Nanobody design against a globin-sensor domain-containing protein

The target is a globin-sensor domain-containing protein from Xanthobacteraceae.

Target sequence: MATPPDAETVSAPAAPLDFERLVAAVLPLDHYHRELEPLLPDLVRIVQLNDQLNGAFRRIADRAGFAEGGEVERKHLGDDAEAVHTFFEYVYFASPAFLSTVGEWPLGGVRG

Starting nanobody, numbered sequentially along the chain: EVQLVESGGGLVQPGGSLRLSCAASGFTLNNYVAAWFRQAPGKEREFVAESLFPRLIRYGASVVGRFTMSRDDSKNTVYLQMNSLRAEDTAVYYCAAKPIINIPGDYDYWGQGTLVTVSS

Folding the sequences together gives this model.
């Protein structure tokens, strides 16, 4: 009787990724990285709680070989690039950095 | 059952202030995005403000600088402080919420609304 192959273990469940390290590695690839860096803990929390974003970051990690020490590069964003950018942009418009810029500009006044 | 209940609406003169409250029940706000919307008669519903977390708050262009949203997760309540009120701020104000899992999606839960009238 053949023994089951060692590879029969069901694909490892979504093992806990180091999302703090992962989000920190992805963030520099985005336009808003400087403004969002102070908010990294908040970004991580959203990514962990939002199923679409969680999936996107897991796919990016897989493409980069991140669990095996690979580095995340722009090419690894793949089809998730737009979702990741939209997420960072969404948080940027809620950030203290953005709000301070609005406070510096007149709100839509008509001169004269 | 999830409920959002607004309060604090009323009649106020231009330049005045009002503070709206929205009490949440049936869920805890700490993993939810909360927001304020408003709708004037005959107009489309307008985004006012939303809070991802207590310090991550986004405002509509028409109210930024005049309105301040806050939340007190220990009381499961969000607030909208409205200052420098204008006639065009007259509307029914609605509280809304969605789980963080629905970003950027639509809001799932809505309150009944509270009327704010800004008039001389």
């Amino acid at each position: 009787m053949a023994t089951p192959p060692d590879a029969e273990t069901v694909s490892a469940p979504a093992a806990p990724l180091d999302f703090e390290r992962l989000v920190a590695a992805v963030l520099p690839l985005d336009h808003y990285h400087r403004e969002l860096e102070p908010l990294l803990p908040d970004l991580v929390r959203i990514v962990q709680l939002n199923d679409q974003l969680n999936g996107a970051f897991r796919r990016i990690a897989d493409r980069a070989g991140f669990a095996e020490g690979g580095e995340v590069e722009r090419k690894h964003l793949g089809d998730d690039a737009e979702a990741v950018h939209t997420f960072f942009e969404y948080v940027y418009f809620a950030s203290p950095a953005f709000l301070s810029t609005v406070g510096e500009w007149p709100l839509g006044g008509v001169r004269g | 059952e999830v409920q959002l209940v607004e309060s604090g609406g009323g009649l106020v003169q231009p330049g005045g202030s009002l503070r709206l409250s929205c009490a949440a029940s049936g869920f805890t706000l700490n993993n939810y995005v909360a927001a304020w919307f408003r709708q004037a008669p005959g107009k489309e519903r307008e985004f006012v403000a939303e809070s991802l977390f207590p310090r991550l708050i986004r405002y509509g262009a028409s109210v930024v600088g005049r309105f301040t949203m806050s939340r007190d997760d220990s009381k499961n309540t969000v607030y909208l402080q409205m200052n420098s009120l204008r006639a065009e701020d007259t509307a029914v104000y609605y509280c809304a919420a969605k789980p963080i899992i629905n970003i950027p999606g639509d809001y799932d839960y809505w309150g009944q609304g509270t009327l704010v009238t800004v008039s001389s």

All structures and changes in binding are computational predictions, unconfirmed by measurement.

1. The first round puts leucine in place of Ile103 and phenylalanine in place of Pro104 in the binder's CDR3. The starting design has no reliable pose, so the old contacts are unknown. Predicted binding is stronger, and this design becomes the incumbent, the best so far and the base for further substitutions. Both new side chains rest against target Tyr90. Covering that ring probably helps anchor the loop, though neither substitution can be credited alone.

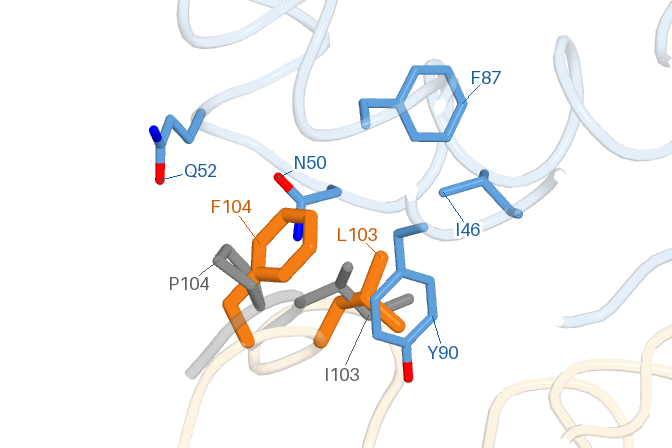
Leucine in place of Ile103 and phenylalanine in place of Pro104, with old side chains gray, new ones orange and target residues, including Phe87 and Tyr90, blue. In every panel, a dashed line is a polar contact in that particular model; only those that persist from model to model count as bonds in the text.

2. In CDR2, proline goes in place of Leu52, which lies against target Tyr90. The predicted effect is positive, and the substitution is kept. Proline only grazes Tyr90, but binder Glu50 now settles against the ring. The compact, rigid residue may shape the loop to let its neighbors approach.

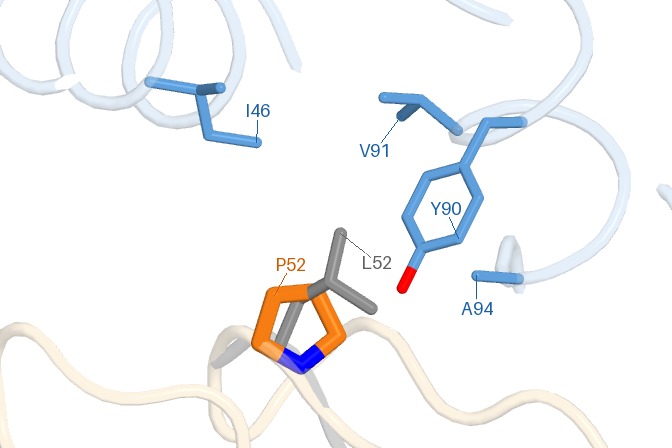
Proline in place of Leu52, with target Ile46, Tyr90, Val91 and Ala94.

3. Lysine is tried in place of Phe104, which contacts target Thr86 and Tyr90. Predicted binding is much weaker, and the incumbent stands. The variant has no dependable pose, suggesting that a flexible, charged chain cannot replace the ring on this patch.

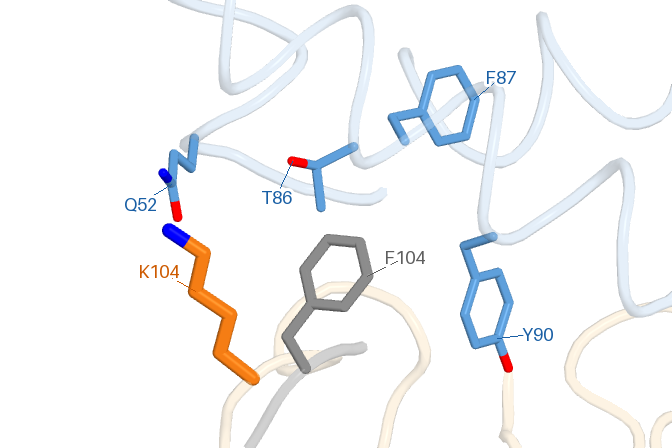
Lysine in place of Phe104, overlaid on the incumbent's pose, with target Thr86, Phe87 and Tyr90.

4. Serine goes in place of Pro99, a CDR3 residue with no consistent target contact. Predicted binding is essentially unchanged, so proline stays. Serine finds no lasting partner either, and binder Ile101 loses its contact with target Asp51 at no evident cost.

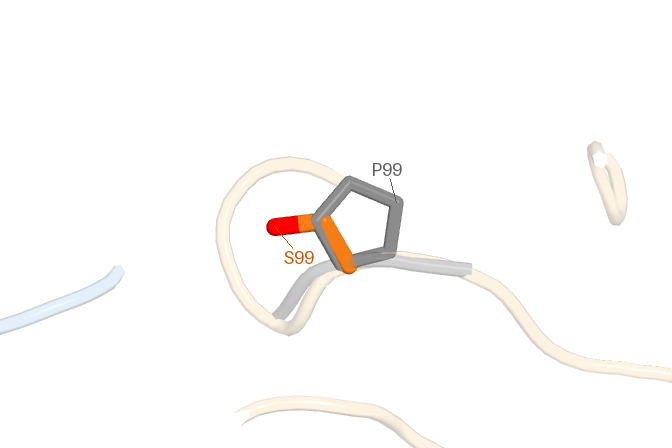
Serine in place of Pro99, with no target residue near enough to draw.

5. This round puts serine in place of Ile101, which touches target Asp51 and makes a backbone hydrogen bond to target Asn50. The predicted effect is positive, giving a new incumbent. The bond to Asn50 survives, while the Asp51 contact disappears, as does a backbone hydrogen bond from binder Asn30 to target Arg45. A small polar side chain probably suits the acidic surroundings better than a bulky hydrophobic one.

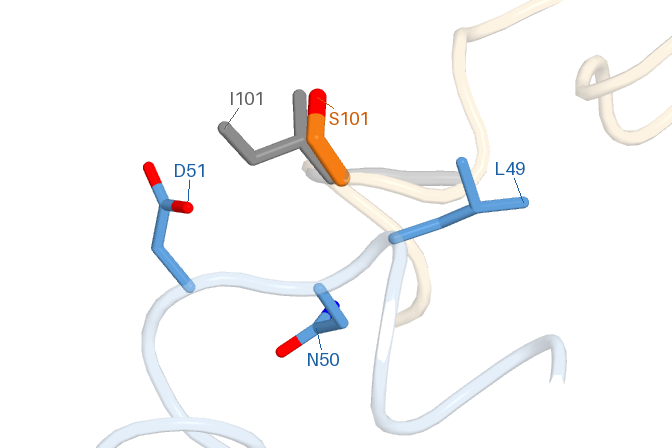
Serine in place of Ile101, with target Leu49, Asn50 and Asp51.

6. Serine goes in place of Asn30 in CDR1, and isoleucine in place of Ser101. The old residues respectively brush target Arg45 and bond through the backbone to target Asn50. Predicted binding weakens, and neither is kept. Ser30 makes a backbone hydrogen bond to Arg45, while Ile101 keeps the Asn50 bond and again meets target Asp51. This fits a preference for serine at 101, although position 30 may contribute.

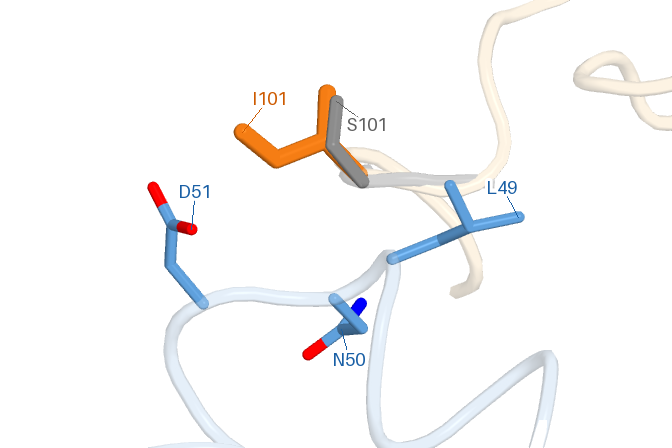
Isoleucine in place of Ser101, with target Leu49, Asn50 and Asp51.

7. Leucine is tried in place of Pro52, which lightly touches target Tyr90. The predicted effect is strongly negative, so proline remains. Leucine reaches target Ile46 and Tyr90, and binder Asn30 regains its backbone bond to target Arg45. These added contacts do not explain the result; as in round 2, loop shape may matter more.

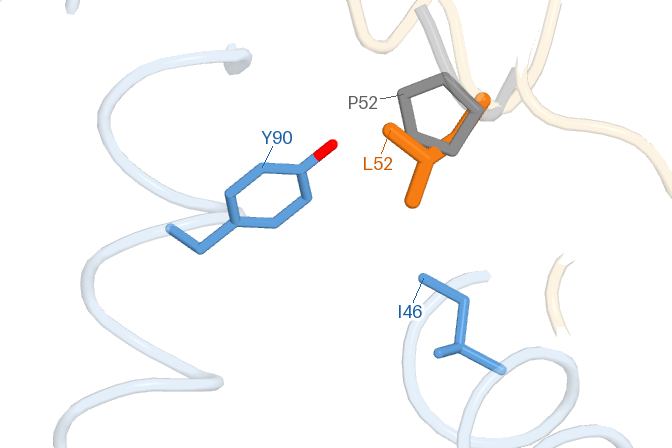
Leucine in place of Pro52, with target Ile46 and Tyr90.

8. CDR2 receives lysine in place of Phe53 and phenylalanine in place of Leu56. Phe53 lies against target Asp42, Arg45 and Ile46, and Leu56 against target Leu39, Asp42, Val91 and Ala94. Predicted binding is weaker, and both are dropped. Lys53 loses the Arg45 contact, while Phe56 adds target Leu43 and Ser95. A positive charge near Arg45 or crowding by the larger ring could be responsible.

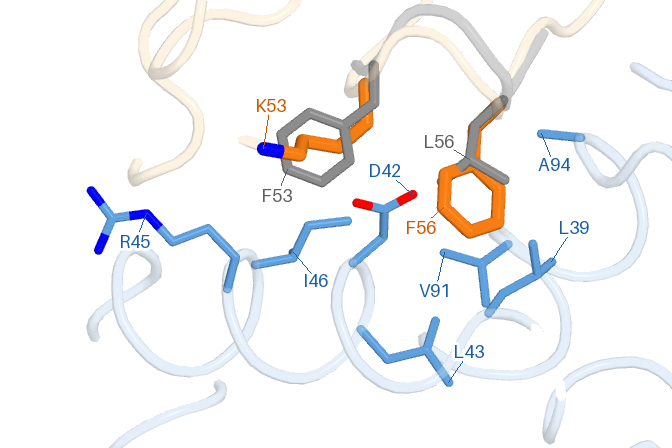
Lysine in place of Phe53 and phenylalanine in place of Leu56, with target Leu39, Asp42, Arg45 and Val91.

9. Leucine goes in place of both Asn31 and Phe104. Asn31, in CDR1, hydrogen-bonds to target Arg45 and touches target Leu49, while Phe104 rests on target Tyr90. The incumbent holds, as predicted binding is much weaker. The leucines still touch Leu49 and Tyr90, but the hydrogen bond is gone and the binder shifts. Losing that bond, the aromatic ring or both may account for this.

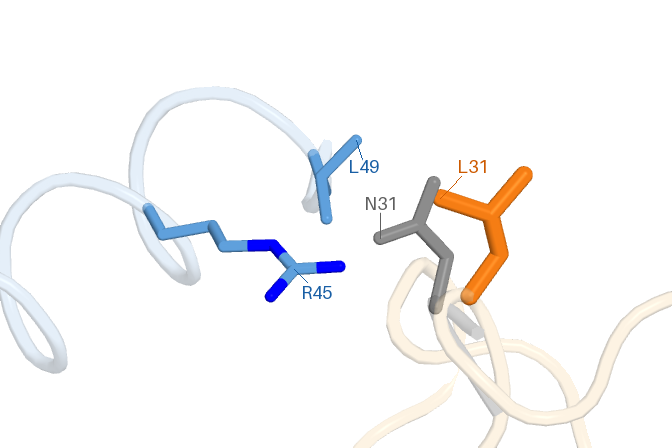
Leucine in place of Asn31, with target Arg45 and Leu49.

10. Tyrosine is tried in place of Leu56, which sits among target Leu39, Asp42, Val91 and Ala94. The predicted effect is strongly negative, and leucine stays. Tyrosine hydrogen-bonds to Asp42 and reaches target Ser95 and Pro96, but leaves Val91. The pose moves, and binder Arg55 loses its salt bridge to Asp42, its Leu39 contact and its hydrogen bond to the backbone of target Pro38. The bulky polar ring seems to gain its bond at its neighbor's expense.

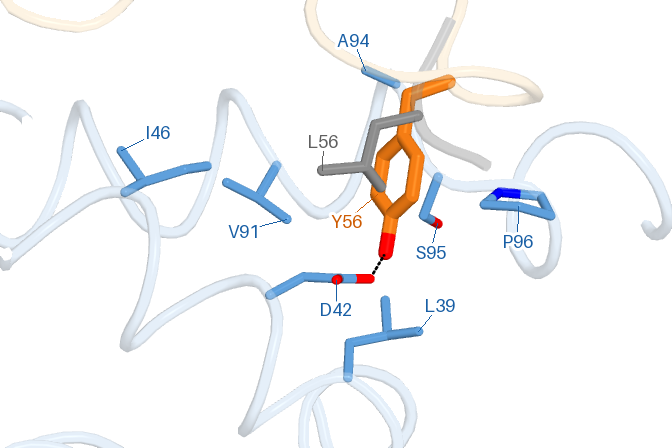
Tyrosine in place of Leu56, with target Leu39, Asp42, Val91 and Pro96.

11. In CDR2, leucine goes in place of Glu50 and lysine in place of Arg58. Glu50 touches and hydrogen-bonds to target Tyr90, and Arg58 lies along target Tyr90 and Ala94. Predicted binding is far weaker, so the pair is discarded. Leu50 touches Tyr90 without the bond, and Lys58 trades Tyr90 for target Phe93. Either change could loosen the hold on the tyrosine.

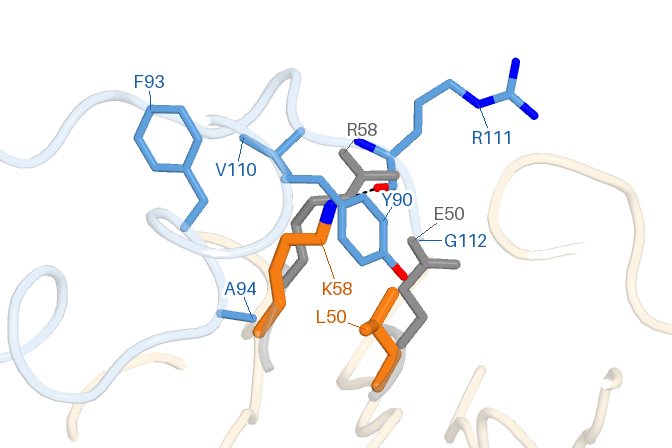
Leucine in place of Glu50 and lysine in place of Arg58, with target Tyr90, Phe93 and Ala94.

12. CDR3 receives arginine in place of Ile100, which contacts target Ile46 and Leu49 and makes a backbone hydrogen bond to target Asn50. The predicted effect is large and negative, and isoleucine is retained. Arginine keeps only Leu49 and brings its charge close to target Arg45. Binder Asn31 also loses its hold on Arg45 and Leu49. Charge repulsion and lost hydrophobic packing are the likely causes.

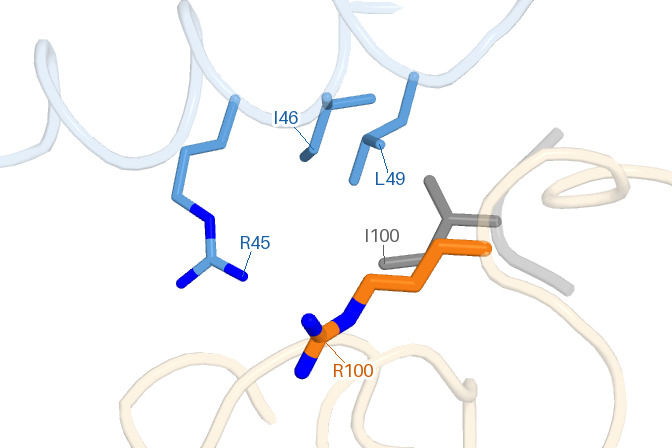
Arginine in place of Ile100, with target Arg45, Ile46 and Leu49.

13. Phenylalanine goes in place of Glu50, the hydrogen-bond partner of target Tyr90. Predicted binding is much weaker, leaving the incumbent unchanged. The ring meets target Tyr90 and Ala94, but the binder moves and its Arg55 parts from target Pro38 and Leu39. Together with round 11, this suggests that hydrophobic contact cannot replace the hydrogen bond at position 50.

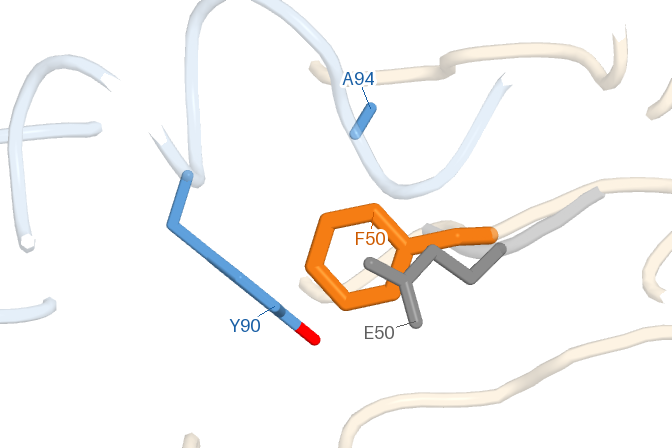
Phenylalanine in place of Glu50, with the incumbent overlaid on the variant's pose beside target Tyr90 and Ala94.

14. This round puts phenylalanine in place of Asn31 and lysine in place of Leu56. Asn31 engages target Arg45 and Leu49, and Leu56 touches target Leu39, Asp42, Val91 and Ala94. The predicted effect is strongly negative, and neither carries forward. No reliable pose emerges, so contacts offer no explanation. Removing a hydrogen-bonding group and putting charge into a mostly nonpolar site are both plausible costs.

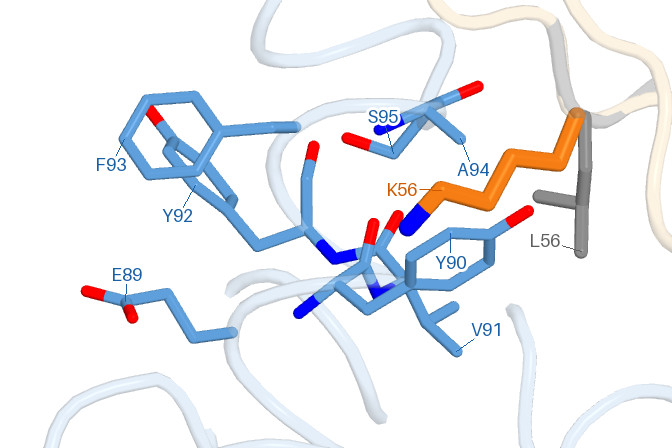
Lysine in place of Leu56, overlaid on the incumbent's pose, with target Tyr90, Val91 and Ala94.

15. Threonine goes in place of Asn31, and glutamine in place of Ile100. Both old residues touch target Leu49; Asn31 also bonds to target Arg45, and Ile100 engages target Ile46 and Asn50. Predicted binding is far weaker, and the incumbent stands. Thr31 has no persistent contact, and Gln100 only skims Arg45 and Leu49. As in round 12, position 100 may need a hydrophobic side chain, though its share is not isolated here.

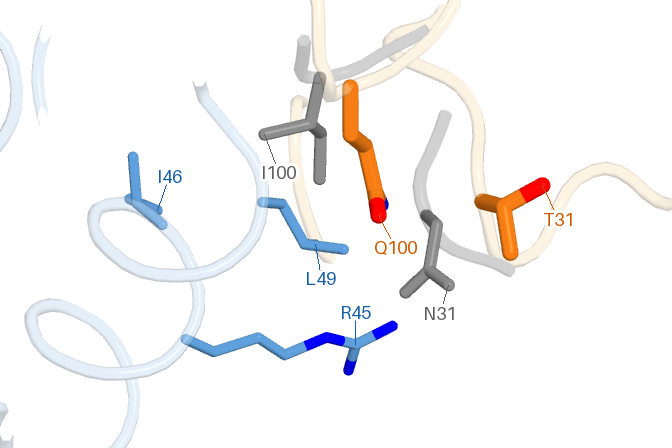
Threonine in place of Asn31 and glutamine in place of Ile100, with target Arg45, Ile46 and Leu49.

16. Tyrosine goes in place of Asn30, which brushes target Arg45, and valine in place of Phe53, which contacts target Asp42, Arg45 and Ile46. Predicted binding is stronger, and both join the incumbent. Tyr30 lies against target Arg45 and Leu49, with a backbone hydrogen bond to Arg45. Val53 keeps the old partners, and binder Pro52 closes onto target Ile46 and Tyr90. Binder Asn31 loses its Arg45 and Leu49 contacts, and binder Ser101 its bond to target Asn50. Closer packing probably outweighs those losses, but the two substitutions cannot be separated.

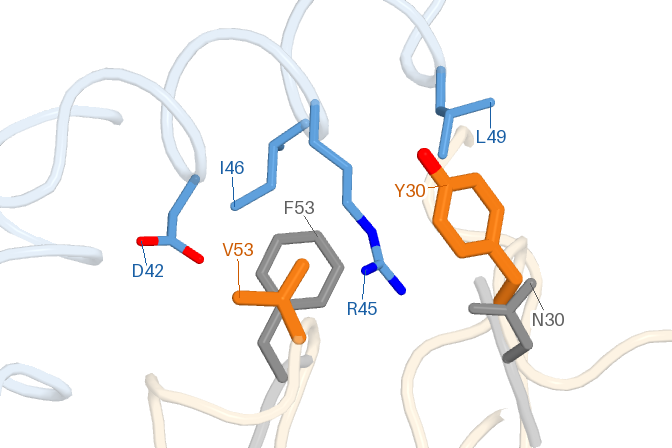
Tyrosine in place of Asn30 and valine in place of Phe53, with target Asp42, Arg45, Ile46 and Leu49.

17. Isoleucine is tried in place of Pro54 in CDR2, with tyrosine in place of Ser101. Pro54 grazes target Arg45, and Ser101 lightly touches target Leu49, Asn50 and Asp51. The predicted effect is strongly negative, and both are dropped. Ile54 finds no regular partner, while Tyr101 makes a backbone hydrogen bond to Asn50. Binder Tyr30 loses its packing against Leu49, and binder Arg55 against target Asp42. A looser CDR2 or excess bulk at 101 could be the cause.

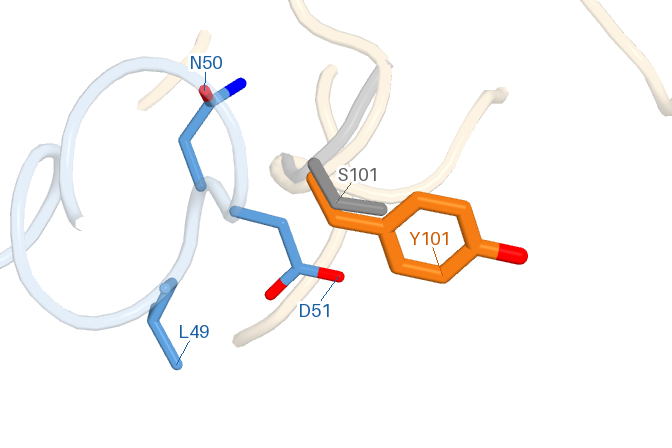
Tyrosine in place of Ser101, with target Leu49, Asn50 and Asp51.

18. Alanine goes in place of Leu56, which now contacts target Leu39, Val91, Ala94 and Ser95. Predicted binding weakens, so leucine stays. Alanine reaches only Ala94 and is probably too short to fill the site.

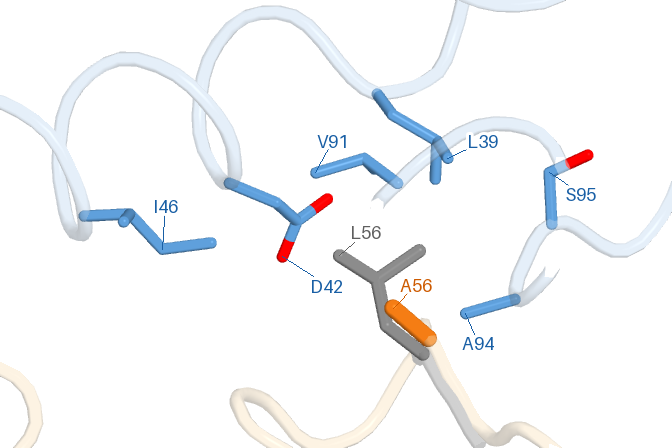
Alanine in place of Leu56, with target Leu39, Val91, Ala94 and Ser95.

The best design is the incumbent from round 16, with much stronger predicted binding than the start and a confidently modelled interface. It carries Tyr30, Pro52, Val53, Ser101, Leu103 and Phe104.

Final sequence: EVQLVESGGGLVQPGGSLRLSCAASGFTLYNYVAAWFRQAPGKEREFVAESPVPRLIRYGASVVGRFTMSRDDSKNTVYLQMNSLRAEDTAVYYCAAKPISNLFGDYDYWGQGTLVTVSS

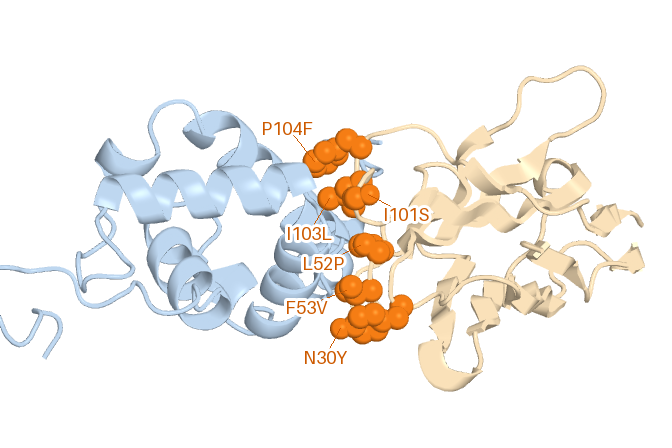
The whole final complex, with the target pale blue, the binder pale orange and side chains that differ from the start as orange spheres.

The predictions favor a binder that surrounds target Tyr90, with hydrophobic Leu103, aromatic Phe104, Arg58 alongside and a hydrogen-bond acceptor at Glu50. Along target Asp42 to Leu49, they favor nonpolar packing from binder Ile100, with Tyr30 and Val53 supported as a pair. Binder position 56 appears to need a medium aliphatic side chain against target Leu39, Val91 and Ala94, leaving binder Arg55 its salt bridge to target Asp42. Rigid proline is preferred at binder position 52, and small, polar serine at 101.

In the binder, the predictions argue against positive charge at 100 or 104, hydrophobic replacements at 50, and much larger or smaller side chains at 56. Extra contacts are a poor guide when they come with a shifted pose or the loss of a neighbor's polar bonds.